Engineer: The target is the YubB ferredoxin-like domain-containing protein from the Terrabacteria group: MGYYVRIEETASNFKIKKENFERGYEIVCDLNRHDYLKHGGKFGGDPTPKPADSKSCAGNPDVWFSWMPWNYDELCGNLVEVLEMVGFGVEFDDAGNISGLSYDDKTGCEETFLNALKPVIEEGSYLTWAGEEGGEWGMVF
The starting nanobody, numbered sequentially along its chain, is: EVQLVESGGGVVQPGGSLRLSCVASRISIRFRNLAWYRQTPGNQRDWLATIDFLGGTDYADSVKGRFTVSRDNAKNTVYLQMNSLRPEDTALYYCRDLRNGYWGQGTLVTVSS

In silico complex, binder last:
Amino acid sequence: MGYYVRIEETASNFKIKKENFERGYEIVCDLNRHDYLKHGGKFGGDPTPKPADSKSCAGNPDVWFSWMPWNYDELCGNLVEVLEMVGFGVEFDDAGNISGLSYDDKTGCEETFLNALKPVIEEGSYLTWAGEEGGEWGMVF
Amino acid sequence: EVQLVESGGGVVQPGGSLRLSCVASRISIRFRNLAWYRQTPGNQRDWLATIDFLGGTDYADSVKGRFTVSRDNAKNTVYLQMNSLRPEDTALYYCRDLRNGYWGQGTLVTVSS
Repeated sequence: MGYYVRIEETASNFKIKKENFERGYEIVCDLNRHDYLKHGGKFGGDPTPKPADSKSCAGNPDVWFSWMPWNYDELCGNLVEVLEMVGFGVEFDDAGNISGLSYDDKTGCEETFLNALKPVIEEGSYLTWAGEEGGEWGMVF
Repeated sequence: EVQLVESGGGVVQPGGSLRLSCVASRISIRFRNLAWYRQTPGNQRDWLATIDFLGGTDYADSVKGRFTVSRDNAKNTVYLQMNSLRPEDTALYYCRDLRNGYWGQGTLVTVSS
């Protein structure tokens, strides 16, 4: 059984403005170029060739971010879909900005994706996390 | 908090139909694989059907041809259409998110005359 973590939504304050969604999407798609940040996949053996018709920027289909398809950047069409595939629930305010995130899953690549998105997360945003054994910790942006 | 909530259970005569719903909250099911199970008292939960995020489906032999799993991502809902119900289909029916392993609370289906 994997280790579970969740966002304490009432103890968090998070925002990505709608005008930055395209930039955020470009950031998380570009993240897929960096195999050294990935910890999922098959290690050793002969590499699987990348399909000739793939539009993914990933170089190696045998490695991936935990819980993510290796080619998530071609399967998802926008920032919200990437966040959902990582495992986040996404909340919006009336202006269409992302105004909150939920998460209640086994730990995986959530921190890696959130760290990459720091340039588009509103300064002063924070997420409070809880582990399944009762620990709490924060991320500040 | 992340939850799955089943509904649509009830009492139905043999040969009847029911449609079960499983609504997720606080997460999107868009990229999740979900499954239906059922449980009778004193027994383990039996797998019935799976629907993957691409819409592919698979069924246990005991329900193939009678049950259909489907999804509506816009409503954040997975359905189980149950036709030609038999008394042995009487059970508590659960949906499950196959990524986090969490279960719903279940909805009771009783097939009796």

Analyst: Every structure and every effect on binding here comes from calculation, not experiment.

Engineer: In the binder's CDR3, Y102 lies against target Y4 and hydrogen-bonds to D104. What does Y102->R do?

Analyst: It is predicted to improve binding, and becomes the parent. Arginine keeps the Y4 contact and forms a salt bridge with D104, so its charge probably suits this acidic strand.

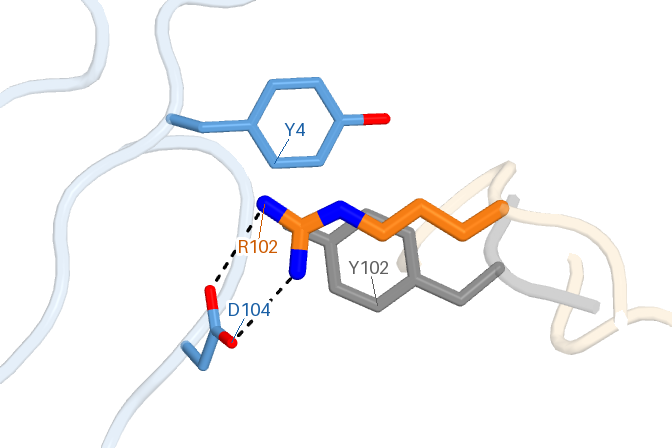
Y102->R beside target Y4 and D104, with the old side chain gray, the new one orange and target residues blue. Here and below, any dashes link polar atoms that lie close in one sampled model; the text follows the consensus of the predictions, so the two can differ.

Engineer: Binder R99 contacts target W67, V86, Y103 and D105, while N100 hydrogen-bonds to Y4, D104 and D105. What about R99->Y with N100->W?

Analyst: The pair ranks far lower, with no reliable docking. Two aromatics may fit this polar network poorly, though neither can be blamed alone.

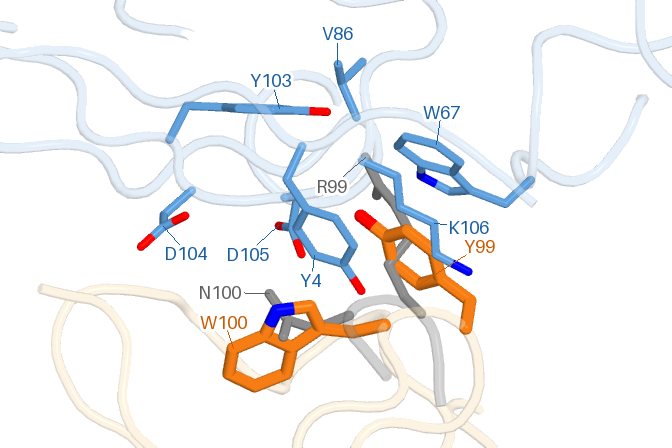
R99->Y and N100->W near target Y4, W67, Y103 and D105.

Engineer: In CDR1, F31 rests against the target's helical E81, E84 and M85. How does F31->H fare?

Analyst: The calculation strongly disfavors it. Histidine retains E84 and M85 and hydrogen-bonds to the E81 backbone, but binder R32 and F53 each lose a contact. The site seems to prefer a larger, more hydrophobic ring.

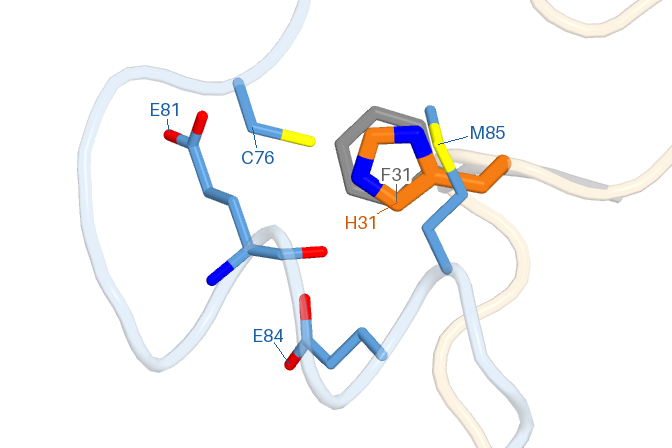
F31->H with target C76, E81, E84 and M85.

Engineer: Nearby, binder S28 only grazes target E84. And S28->D?

Analyst: It ranks lower. Aspartate sets a negative charge beside E84, which likely repels it, and binder R26, R32 and F53 lose contacts.

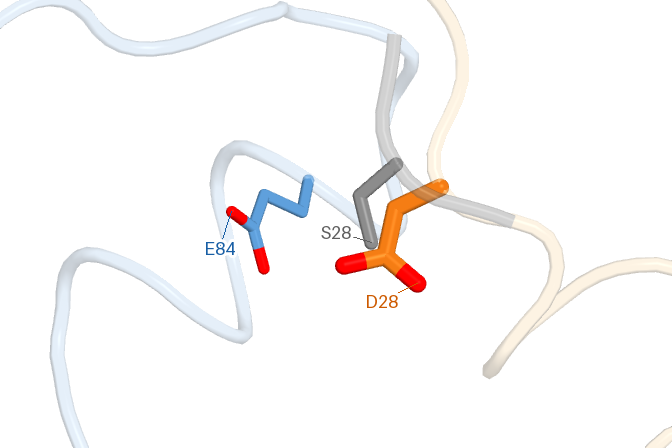
S28->D beside target E84.

Engineer: CDR1's R26 pairs with target E9 and bonds to S102 through the backbone. Suppose R26->F accompanies N100->Q, at the position bonding to Y4, D104 and D105?

Analyst: That is predicted to be harmless but no gain, so the parent stays. Phenylalanine merely brushes G89 and S102, and glutamine keeps only the Y4 backbone bond. New links from binder R99 to D105 and K106 may compensate.

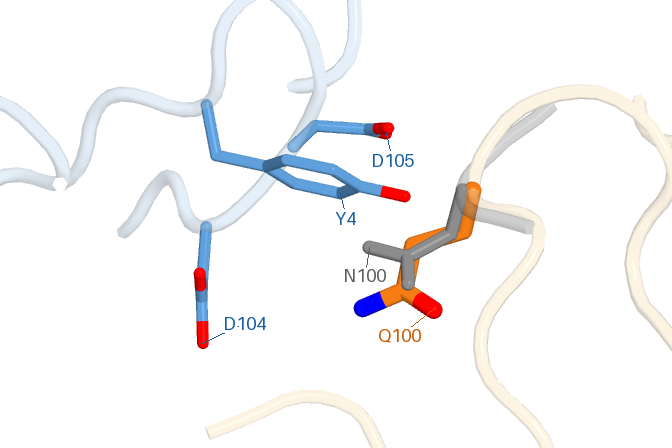
N100->Q with target Y4, D104 and D105.

Engineer: CDR1's R32 forms a salt bridge with target D105 and a hydrogen bond to the G87 backbone. What happens with R32->Y?

Analyst: It is predicted to impair binding severely. No dependable complex emerges, plausibly because tyrosine cannot supply the charge that pairs with D105.

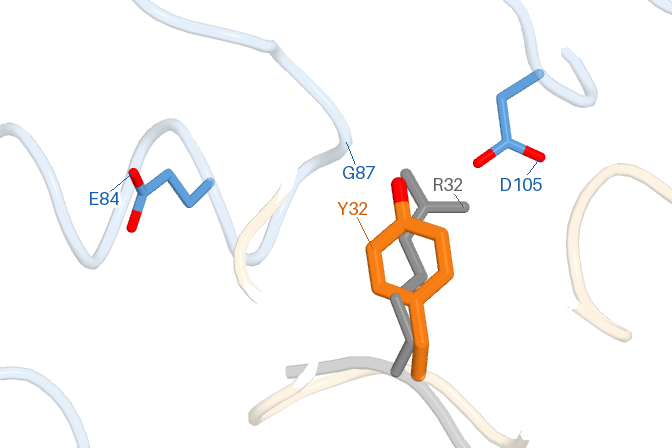
R32->Y near target E84, G87 and D105.

Engineer: Back at binder S28, with its faint touch on target E84, what about S28->N?

Analyst: The calculation favors it, and it joins the parent. Asparagine sits against E84 and hydrogen-bonds to it. Its amide likely succeeds by offering a donor without aspartate's charge.

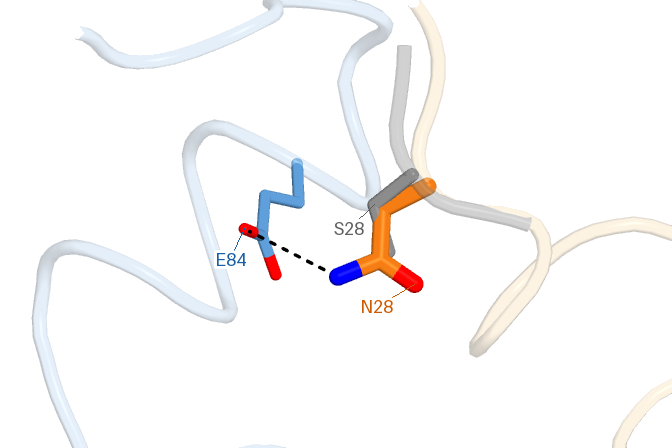
S28->N beside target E84.

Engineer: Binder F31 now covers target C76, E81, E84 and M85. How does F31->N rank?

Analyst: Far lower, and its placement is uncertain. As with histidine, a smaller, polar side chain probably leaves this patch poorly covered.

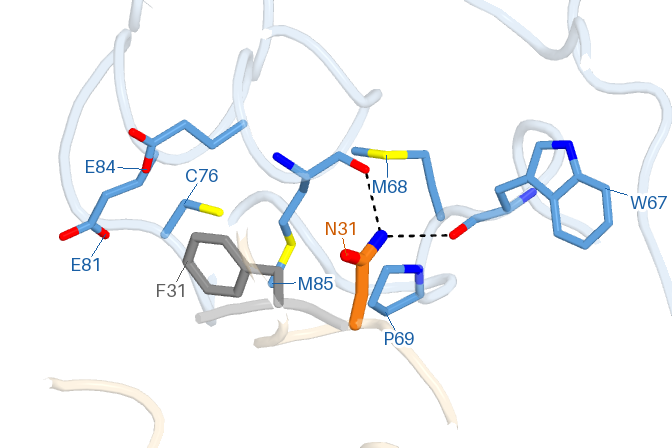
F31->N near target C76, E81, E84 and M85.

Engineer: What if N100->S shortens the binder residue that bonds to target Y4, D104 and D105?

Analyst: That is predicted to be very harmful. Only the Y4 backbone bond survives, and binder F53 leaves M85. Glutamine lost the same D104 and D105 bonds in a variant that held level, so these contacts don't fully explain the drop.

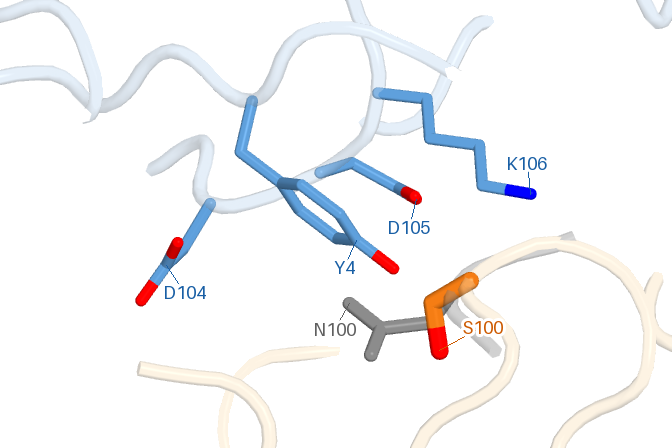
N100->S with target Y4, D104, D105 and K106.

Engineer: CDR2's L54 has no lasting target contact, while R102 touches Y4 and pairs with D104. What about L54->F with R102->Y?

Analyst: Together they are disfavored. Phenylalanine reaches target L75, but binder F53 loses L75 and M85, so one contact may simply displace others. Tyrosine keeps Y4 without the salt bridge. This variant cannot separate the two effects.

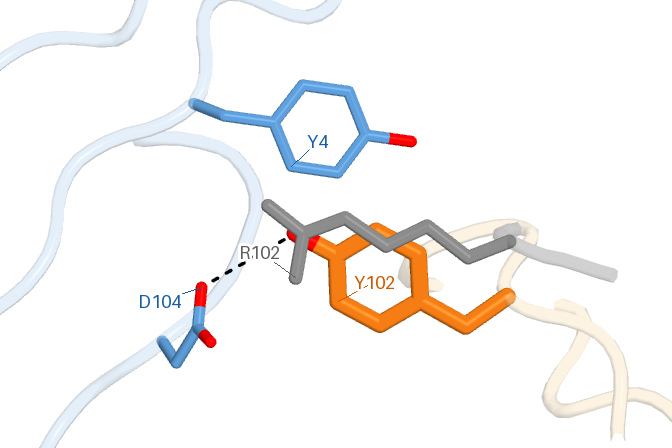
R102->Y with target Y4 and D104.

Engineer: Binder N28 bonds to target E84, and R32 pairs with D105. How do N28->T and R32->H do together?

Analyst: They rank far below the parent, with no trustworthy pose. Both polar links are at risk, so either swap could be responsible.

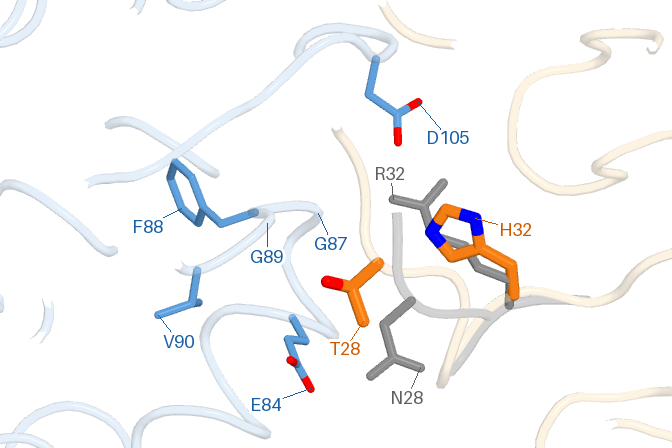
N28->T and R32->H near target E84, G87 and D105.

Engineer: And R32->H alone, changing just that partner of target D105?

Analyst: It too is strongly disfavored and gives no reliable docking. This swap suffices for a large drop, leaving threonine's effect unknown. Histidine is shorter and mostly neutral, so like tyrosine it probably cannot replace the salt bridge.

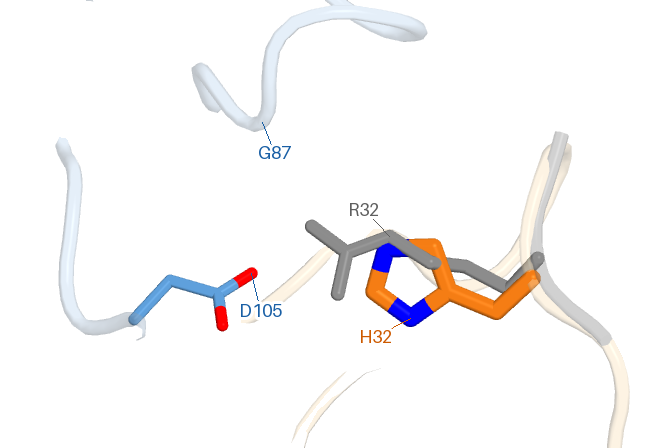
R32->H near target G87 and D105.

Engineer: What about R102->Y alone, where the binder meets target Y4 and D104?

Analyst: It is predicted to impair binding. The Y4 contact remains, but the salt bridge goes, as do binder N100's bonds to D104 and D105. Arginine may both pair with D104 and steady the loop.

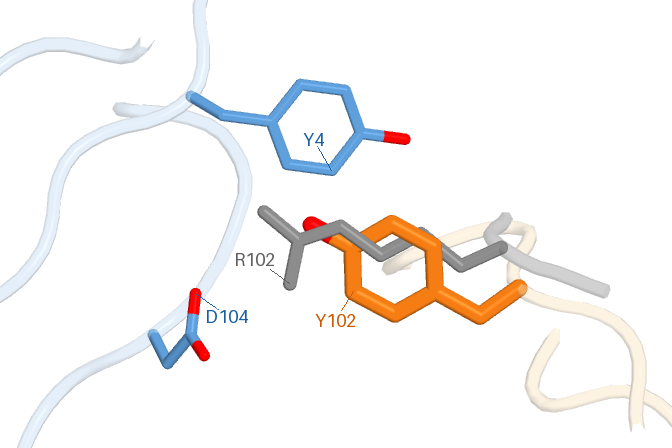
R102->Y beside target Y4 and D104.

Engineer: Binder F31 covers target C76, E81, E84 and M85, and CDR2's F53 lies on P69, L75 and M85. What do F31->W and F53->L give?

Analyst: The pair ranks higher, and both swaps enter the parent. Tryptophan keeps all four contacts and adds a hydrogen bond to E84, leucine only skims P69 and L75, and binder R99 regains its D105 salt bridge. A large ring with a donor plausibly suits this acidic helix, but neither swap is assessed alone.

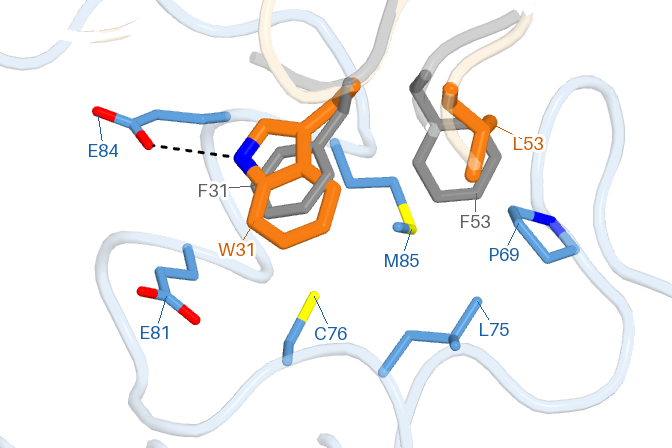
F31->W and F53->L with target P69, L75, C76, E81, E84 and M85.

Engineer: Binder N28 still leans on target E84 and bonds to it. What does N28->G do?

Analyst: It is predicted to be harmful. Glycine makes no stable contact, and binder W31 also loses its E84 bond, suggesting that asparagine helps position that glutamate.

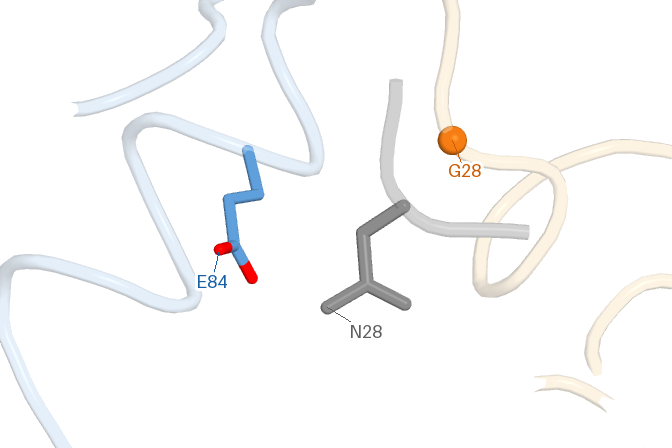
N28->G beside target E84.

Engineer: Binder R99 touches target W67, pairs with D105 and hydrogen-bonds to M85, V86, Y103 and K106. And R99->W?

Analyst: It ranks far lower. Only the W67 contact remains, presumably because a rigid ring cannot match arginine's charge and multiple donors.

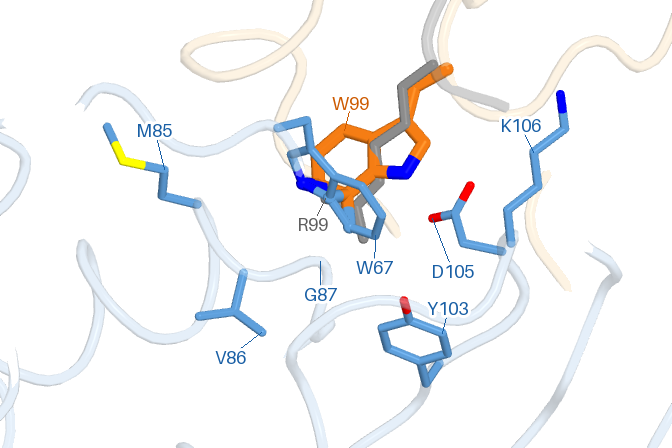
R99->W with target W67, M85, V86, Y103, D105 and K106.

Engineer: Which design ranks highest overall?

Analyst: The one carrying S28->N, F31->W, F53->L and Y102->R. It ranks far above the start, with a confidently predicted interface: EVQLVESGGGVVQPGGSLRLSCVASRINIRWRNLAWYRQTPGNQRDWLATIDLLGGTDYADSVKGRFTVSRDNAKNTVYLQMNSLRPEDTALYYCRDLRNGRWGQGTLVTVSS

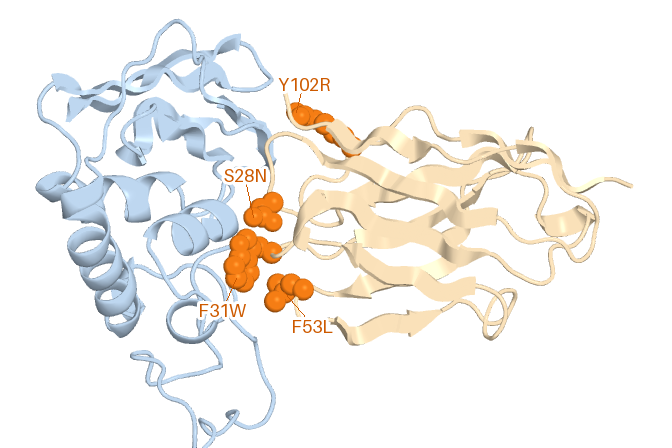
The whole final complex, with the target pale blue, the binder pale orange and side chains differing from the start as orange spheres.

Engineer: What does this target want from a binder?

Analyst: The predictions favor positive charges and hydrogen-bond donors facing its acidic surface. In the binder, that means arginines at 32 and 99 for target D105, arginine at 102 for D104, and asparagine at 100 along the same strand. On the helix side, they favor a large aromatic at binder 31 over target C76, E81, E84 and M85, and asparagine at 28 for E84. Binder R30 pairs with E81 but is never varied, while R26 seems replaceable, at least alongside N100->Q.

The calculation disfavors rings in place of the arginines at 32, 99 and 102, smaller polar residues at 31, serine at 100, and either an acid or glycine at 28.